# A nanobody against a Streptomyces killer toxin-like crystallin domain

This site poses a problem of mixed chemistry. Its strands expose aromatic and aliphatic side chains that invite burial, but among them and in the adjoining loops lie aspartates, which are costly to strip of water. The target is a Streptomyces killer toxin-like beta/gamma crystallin domain-containing protein, and the binder is a nanobody. All structures and binding outcomes here are computed, not measured.

Target sequence: MAVLTALAGTLTTVLTASPAAAAGCYEGAVSFPTQNLTVGSIRYLPSASSYYTTSSRCSDIQIDLTNNGDVYWDVRLCWWGGTCKPYQLVRANAGYVILATQVLDGTKFTIQIYNSFDWDYPVGGKVAA

Starting nanobody: QVQLQESGGGLVEAGGSLRLSCLGSGLTSRIALMGWFRQAPGKEREFVASIFWKIGETNYADSVKGRFTISRDNAKNTVYLQMSSLKPEDTAVYYCAGILRTVSRVWGQGTQVTVSS

Computed backbone of the complex, before any changes:
């Protein structure tokens, strides 16, 4: 569990953050469809050749994974044209999980989901940024 | 359905090295993340190192960075902790732990490491 706690998922925004912008964060979330992911492969979000852009509606980048089981997925955030953050375990069907905090508006990023299961497994969800 | 058994602990002089092993048995294909924790007398258990089972990506506590290395051998269902430049402060019971993809945690029984000055 220490790796999960090391992800700093409990970081709070400093009080100078605009609460009204945070209130609209999840209404603008972008869905990605539930699709089968082959064992040992990576799903690139939004796609292999495109990126998400952070908005003023959210201060953080978050993902809400949907799966038909109560499982952990291996997920990482990658800056567009840059490096990737370390992988983290993301529990499916557990609501939004923070992938990065206090990200500047207009930042381009992708998300990678790795299938470490021993079987092909569908995954879908939403990204709030 | 997953059991973990540590080995390799013992007495070592400061500056020395030890290699701990953690053997997994049972439904080990369910392992998502493996790690090492330690507990010194009178203190709380603390994180030492972790490794993603399939991807191999590692993480370390600041107190051990540069001195300890975690690795795994998936074919043998074993995780290792190579400890170098050991200090008396590293004296503790070392526990292997796993986080399963089915959102549960498993612990080994622990192995004692004693670093003499």
């Amino acid at each position: 569990m220490a790796v999960l706690t090391a992800l700093a998922g409990t970081l709070t925004t400093v009080l100078t953050a605009s609460p009204a912008a945070a209130a609209g964060c999840y209404e603008g979330a972008v869905s990605f469809p539930t699709q089968n992911l082959t064992v040992g492969s990576i799903r690139y979000l939004p796609s292999a050749s495109s990126y998400y852009t952070t908005s003023s509606r959210c201060s953080d980048i978050q993902i809400d994974l949907t799966n038909n089981g109560d499982v952990y997925w291996d997920v990482r955030l990658c800056w567009w044209g840059g490096t990737c953050k370390p992988y983290q375990l993301v529990r499916a069907n557990a609501g939004y999980v923070i992938l990065a905090t206090q990200v500047l508006d207009g930042t381009k990023f992708t998300i990678q989901i790795y299938n470490s299961f021993d079987w092909d497994y569908p995954v879908g969800g939403k990204v709030a940024a | 359905q997953v059991q973990l058994q540590e080995s390799g602990g013992g007495l070592v002089e400061a500056g020395g090295s030890l290699r701990l092993s953690c053997l997994g048995s049972g439904l080990t294909s369910r392992i998502a993340l493996m790690g090492w924790f330690r507990q010194a007398p009178g203190k709380e258990r603390e994180f030492v190192a972790s490794i993603f089972w399939k991807i191999g990506e590692t993480n370390y506590a600041d107190s051990v960075k540069g001195r300890f290395t975690i690795s795994r051998d998936n074919a043998k269902n074993t995780v290792y902790l190579q400890m170098s430049s050991l200090k008396p402060e590293d004296t503790a019971v070392y526990y292997c732990a796993g986080i399963l993809r089915t959102v549960s945690r498993v612990w080994g029984q622990g192995t004692q490491v004693t670093v003499s000055s």

Numbering runs sequentially along each chain and follows no antibody scheme. Initially, the binder's CDR1 rests on target L89, CDR2 covers the surface around target Y87, and CDR3 lies along target D70 to D74. Each trial modifies the incumbent, the best design so far, and is compared with it.

## CDR3 and the strand bearing Y72

Trial 1 is R101N/V103P. Binder R101 forms a salt bridge with target D74, hydrogen-bonds to the Y72 backbone and to S116, and lies against F117. Binder V103 covers target D70, V71, Y72 and R91. The variant is predicted to underperform the incumbent by a wide margin, and no reliable pose emerges. Asparagine is short and neutral, so it may leave D74 unpaired, though proline could also disturb the loop.

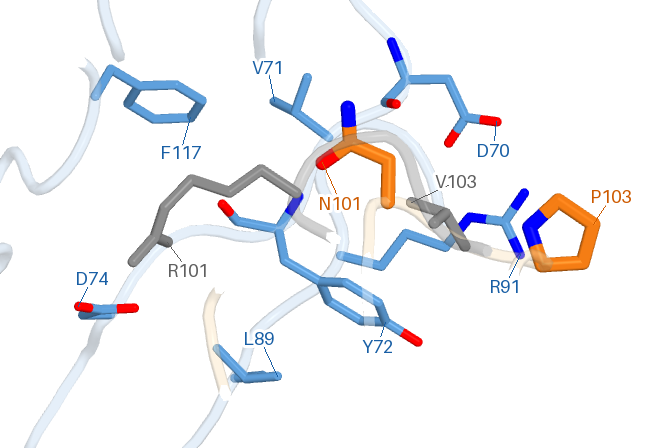
R101N/V103P laid onto the earlier pose near target Y72, D74 and R91, with old side chains gray, new ones orange and target residues blue. Throughout, dashed lines are the polar contacts of just the one model drawn; the description keeps to bonds found in a majority of the models.

Trial 2, L100M/V103P, pairs the same proline with a replacement of binder L100, which grazes target Y72. Predicted binding improves, and this variant becomes the incumbent. M100 still only brushes Y72, and P103 keeps the valine's partners. Proline may stiffen CDR3 in a useful shape, although either replacement could be responsible. Its acceptance here points to R101N as the earlier problem.

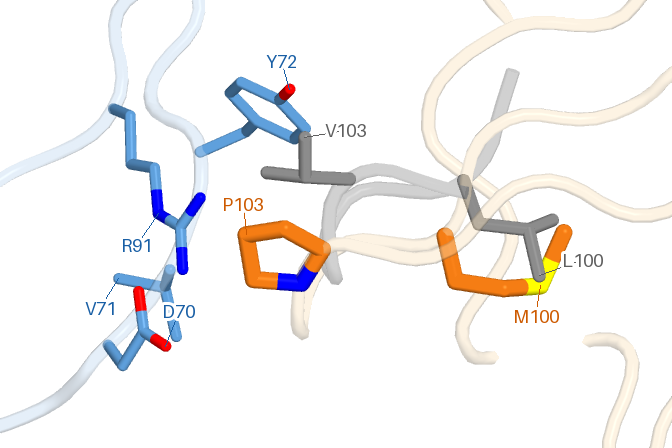
L100M/V103P beside target D70, V71, Y72 and R91.

Trial 3 combines I99Q/R101K. Binder I99 sits against target Y72 and L89, near the arginine's bridge to D74. We would expect binding far weaker than the incumbent's, and the complex cannot be placed with confidence. Glutamine brings a polar amide to a hydrophobic patch, while lysine keeps the charge but lacks arginine's flat hydrogen-bonding group. Either could be costly.

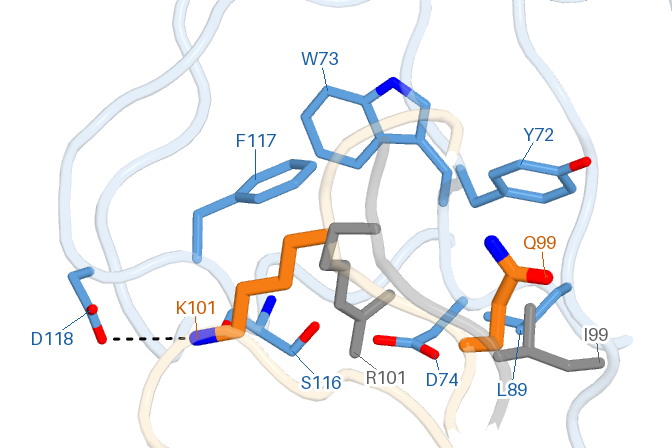
I99Q/R101K near target Y72, D74, L89 and F117.

## The surface around Y87 and L89

Trial 4 is L33I/T58I. Binder L33 touches target L89, whereas T58 has no lasting partner. The pair makes essentially no difference to predicted binding, and the incumbent stays. I33 still meets L89 and I58 stays clear of the target, suggesting that this contact accepts either aliphatic isomer.

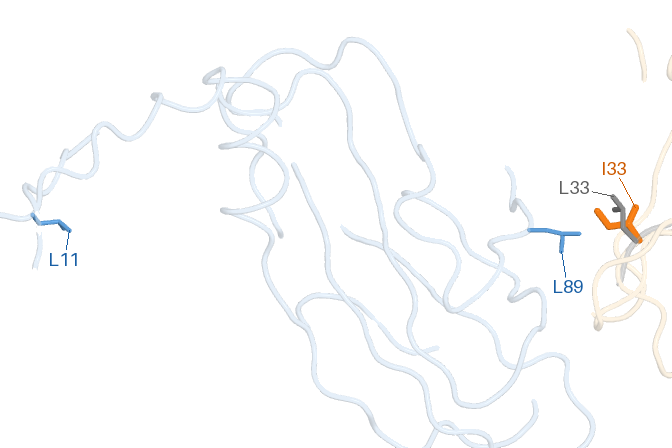
L33I with target L11 and L89.

Trial 5, F52M/M100L, restores the leucine near target Y72 and replaces binder F52, whose ring lies across target D74, Y87, Q88 and L89. In the prediction, the variant falls far short of the incumbent and has no dependable pose. A flexible methionine may cover this surface less well than a ring, but the reversion could contribute.

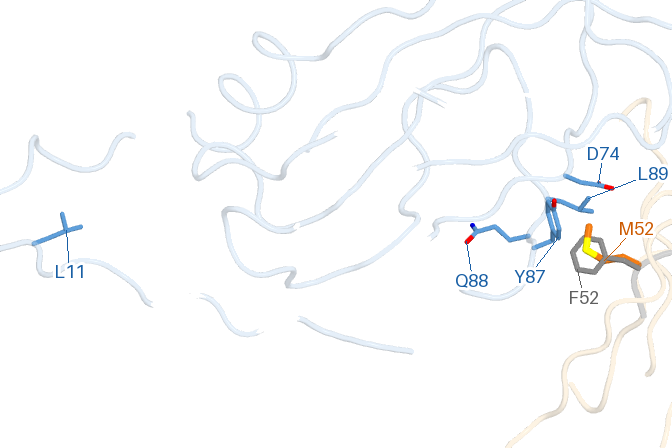
F52M near target D74, Y87, Q88 and L89.

Trial 6 introduces R101A/R105D, exchanging the binder arginine that pairs with target D74 and another with no consistent contact. Modelled binding deteriorates sharply, with no trustworthy pose. Alanine cannot form the salt bridge, and the added negative charge may be unwelcome near an aspartate-rich site.

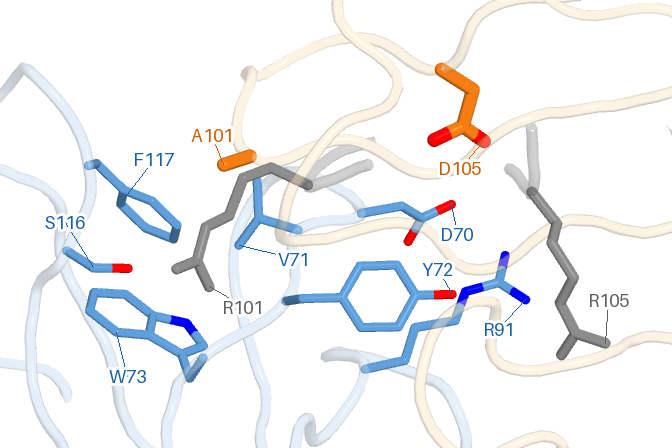
R101A/R105D with target D70, Y72, R91 and F117.

Trial 7 is F52Y/I55L/R101Y. Binder I55 contacts target Y87 and Y114, and it converges with F52 and R101 on target D74. Expected binding is much weaker than the incumbent's, and the binding mode is unresolved. Tyrosine cannot supply arginine's charge, but the new hydroxyl at 52 and the altered branching at 55 may also matter.

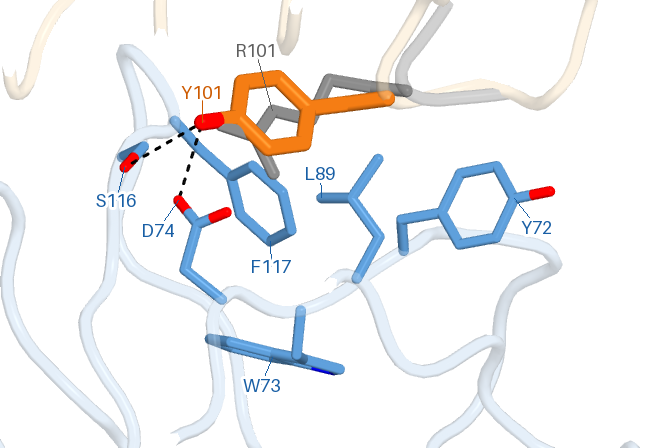
R101Y near target Y72, D74, S116 and F117.

Trial 8, F52M/R105D, again replaces the binder ring over target Y87 and L89, together with the non-contacting arginine. It makes predicted binding weaker. M52 keeps the ring's partners and D105 finds none, but the pose shifts. Binder S29 gains a hydrogen bond to target D118 and binder R30 meets target W119, while binder I99 loses target L89. The peripheral gains apparently fail to repay poorer central packing, though neither replacement is isolated.

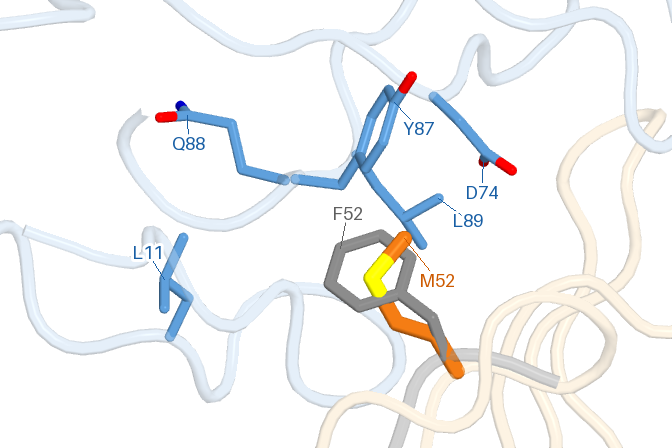
F52M against target D74, Y87, Q88 and L89.

Trial 9 is I55Y/N59G. Binder I55 fits against target D74, Y87 and Y114, while N59 makes no stable contact. The variant is computed to perform far below the incumbent, without a credible pose. Tyrosine may be too large for this space, or glycine may loosen the strand leaving CDR2.

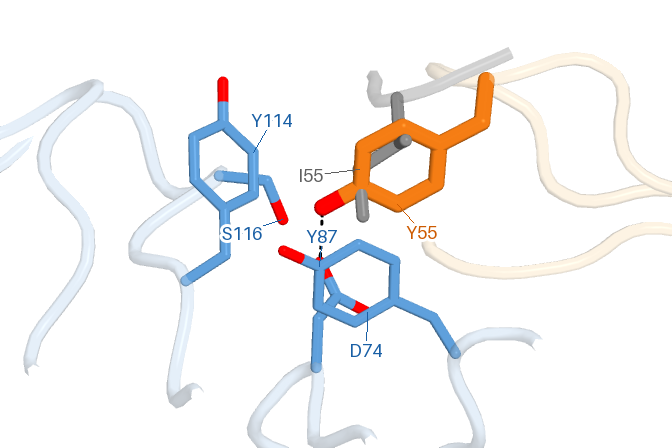
I55Y near target D74, Y87 and Y114.

## CDR3 and its supporting positions

Trial 10, R101Y/T102V, replaces the partner of target D74 and binder T102, which skims target D70 and V71. Predicted binding deteriorates greatly, and the pose is again uncertain. Both R101Y variants fare alike despite different companions, suggesting that aromatic bulk does not substitute for the charge.

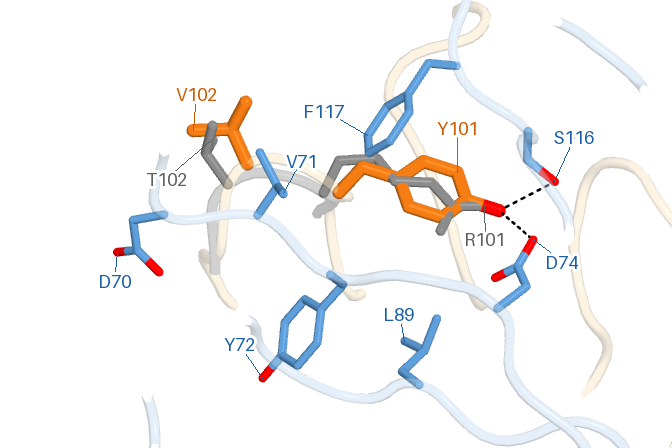
R101Y/T102V near target D70, V71, Y72 and D74.

Trial 11 is A97T/R101Q, changing a binder alanine that does not engage the target and the arginine spanning target Y72, D74, S116 and F117. We would expect far weaker binding than the incumbent's. Q101 retains backbone pairing with Y72, the hydrogen bond to S116 and contact with F117. However, the salt bridge and a further bond to the Y72 backbone disappear, and binder I55 leaves D74. This implicates the aspartate's lost partners, although T97, still out of contact, could act indirectly.

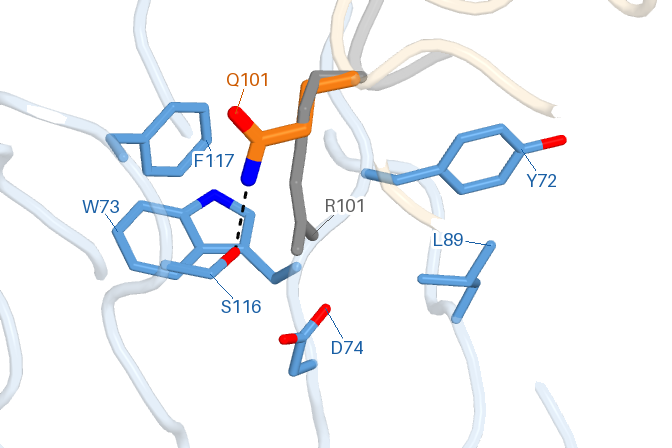
R101Q with target Y72, D74, S116 and F117.

Trial 12 combines S50L/I99V/R105N. Of these binder residues, only I99 steadily touches the target, at Y72 and L89. The combination makes predicted binding stronger and is carried forward. The pose shifts, V99 keeps the same partners, and L50 and N105 remain out of contact. The smaller valine may let the surfaces settle together, but the contacts do not explain the gain.

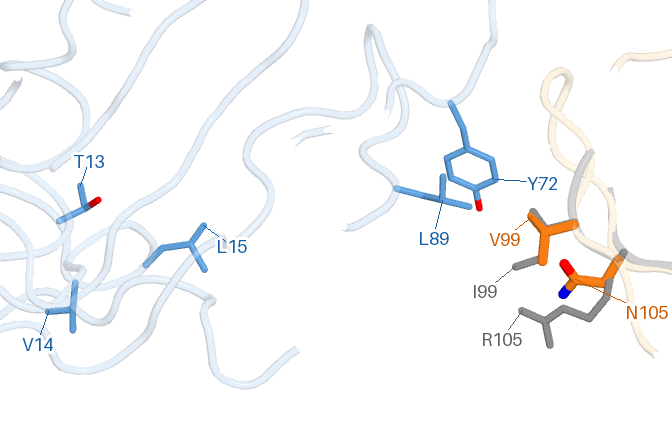
I99V/R105N with target T13, V14, L15, Y72 and L89.

## The S116 loop and neighbouring D74

Trial 13 is R30Q/K54I. Binder R30 only grazes target W119, while binder K54 rests on target S116 and forms a salt bridge with D118. The variant is predicted to outperform the incumbent and succeeds it. Q30 hydrogen-bonds to the S116 backbone, and I54 keeps the S116 contact without the bridge. Exposed ion pairs often contribute little because water competes for them, so the new bond or the hydrophobic contact may more than compensate.

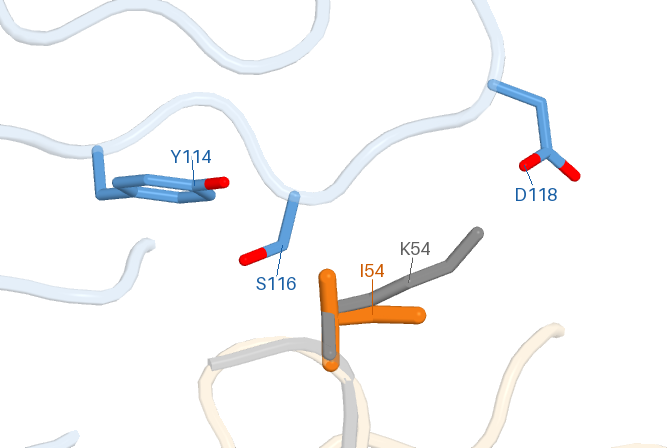
K54I beside target Y114, S116 and D118.

Trial 14, I55V/R101K, shortens the binder isoleucine against target D74, Y87 and Y114 and replaces the arginine paired with D74. Computed binding deteriorates severely. In a shifted pose, V55 no longer reaches D74, while K101 keeps the salt bridge and most other contacts but loses a hydrogen bond to the Y72 backbone. A salt bridge alone is apparently insufficient; arginine's geometry, isoleucine's reach or both may be needed.

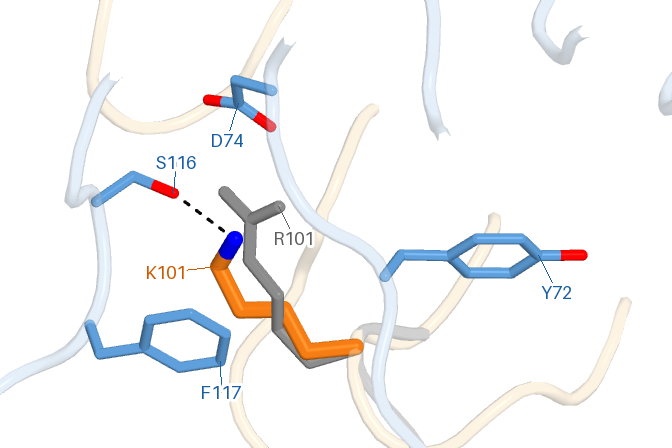
R101K near target Y72, D74, S116 and F117, with the old binder laid onto the new pose.

Trial 15 is F52L/R101Q, replacing the binder ring and arginine that both meet target D74. Expected binding is far weaker than the incumbent's, and no convincing pose is found. Glutamine again removes the charge, while leucine probably covers less of the surface from target Y87 to L89.

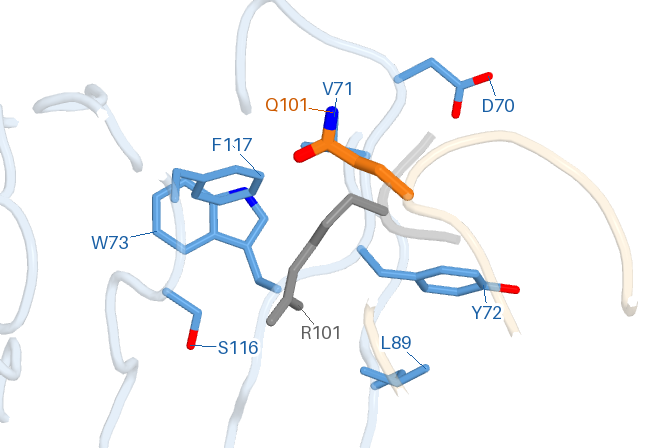
R101Q laid onto the earlier pose near target Y72, S116 and F117.

Trial 16, Q30R/I54K/R101H, reverses the binder replacements that contact target S116 and exchanges the partner of D74. It makes predicted binding much weaker. The pose shifts, R30 again brushes target W119, and K54 regains its bridge to D118 and bonds to the S116 backbone. H101 keeps the contacts with Y72, S116 and F117 but not the bridge to D74. The trial 12 design differs only at position 101 and trailed the incumbent by less, so the short, largely neutral histidine probably accounts for the additional loss.

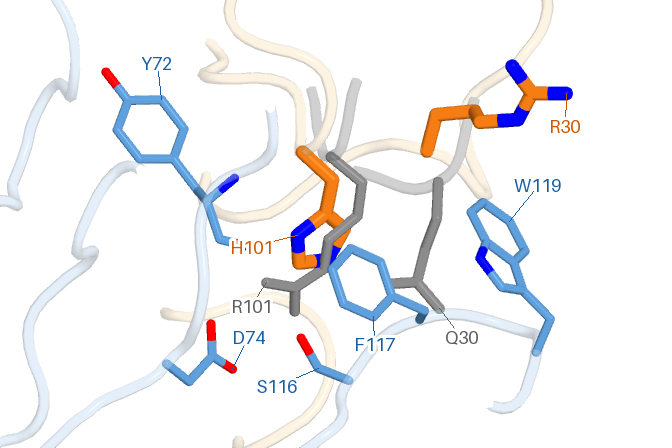
Q30R and R101H near target Y72, D74, F117 and W119, with the old binder laid onto the new pose.

## What this target wants

The best design comes from trial 13 and carries R30Q/S50L/K54I/I99V/L100M/V103P/R105N. It is predicted to bind far better than the starting nanobody, with a confidently modelled interface.

Final nanobody: QVQLQESGGGLVEAGGSLRLSCLGSGLTSQIALMGWFRQAPGKEREFVALIFWIIGETNYADSVKGRFTISRDNAKNTVYLQMSSLKPEDTAVYYCAGVMRTPSNVWGQGTQVTVSS

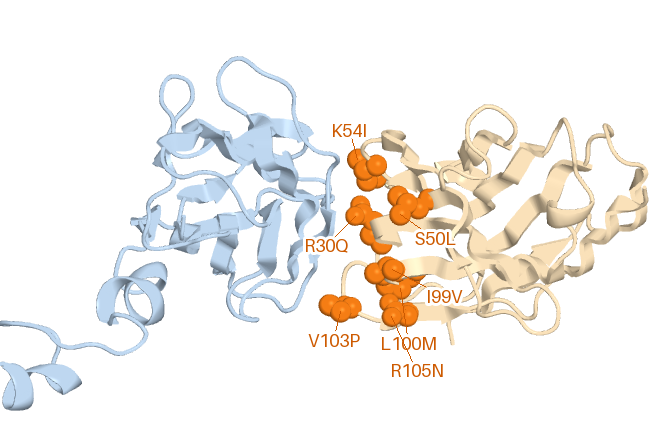
The final complex, with the target pale blue, the binder pale orange and side chains that differ from the start as orange spheres.

The predictions favor, above all, arginine at binder position 101, where it pairs with target D74 while engaging Y72, S116 and F117. Every variant without it fares far worse, including those with lysine, though each also carries other replacements. Around it they favor phenylalanine at 52 across target D74 and Y87 to L89, and isoleucine at 55 against D74, Y87 and Y114. Binder A32 and either leucine or isoleucine at 33 cover target L89, helped by a compact aliphatic residue at 99 that also meets Y72. Binder E57, never varied, hydrogen-bonds to the target Y87 backbone.

At the rim, the predictions favor proline at 103 alongside methionine at 100, and glutamine at 30 with isoleucine at 54 against target S116. The salt bridge to target D118 appears dispensable. They argue against leaving target D74 without its arginine and, more tentatively, against losing the ring at 52, resizing 55 or making 99 polar.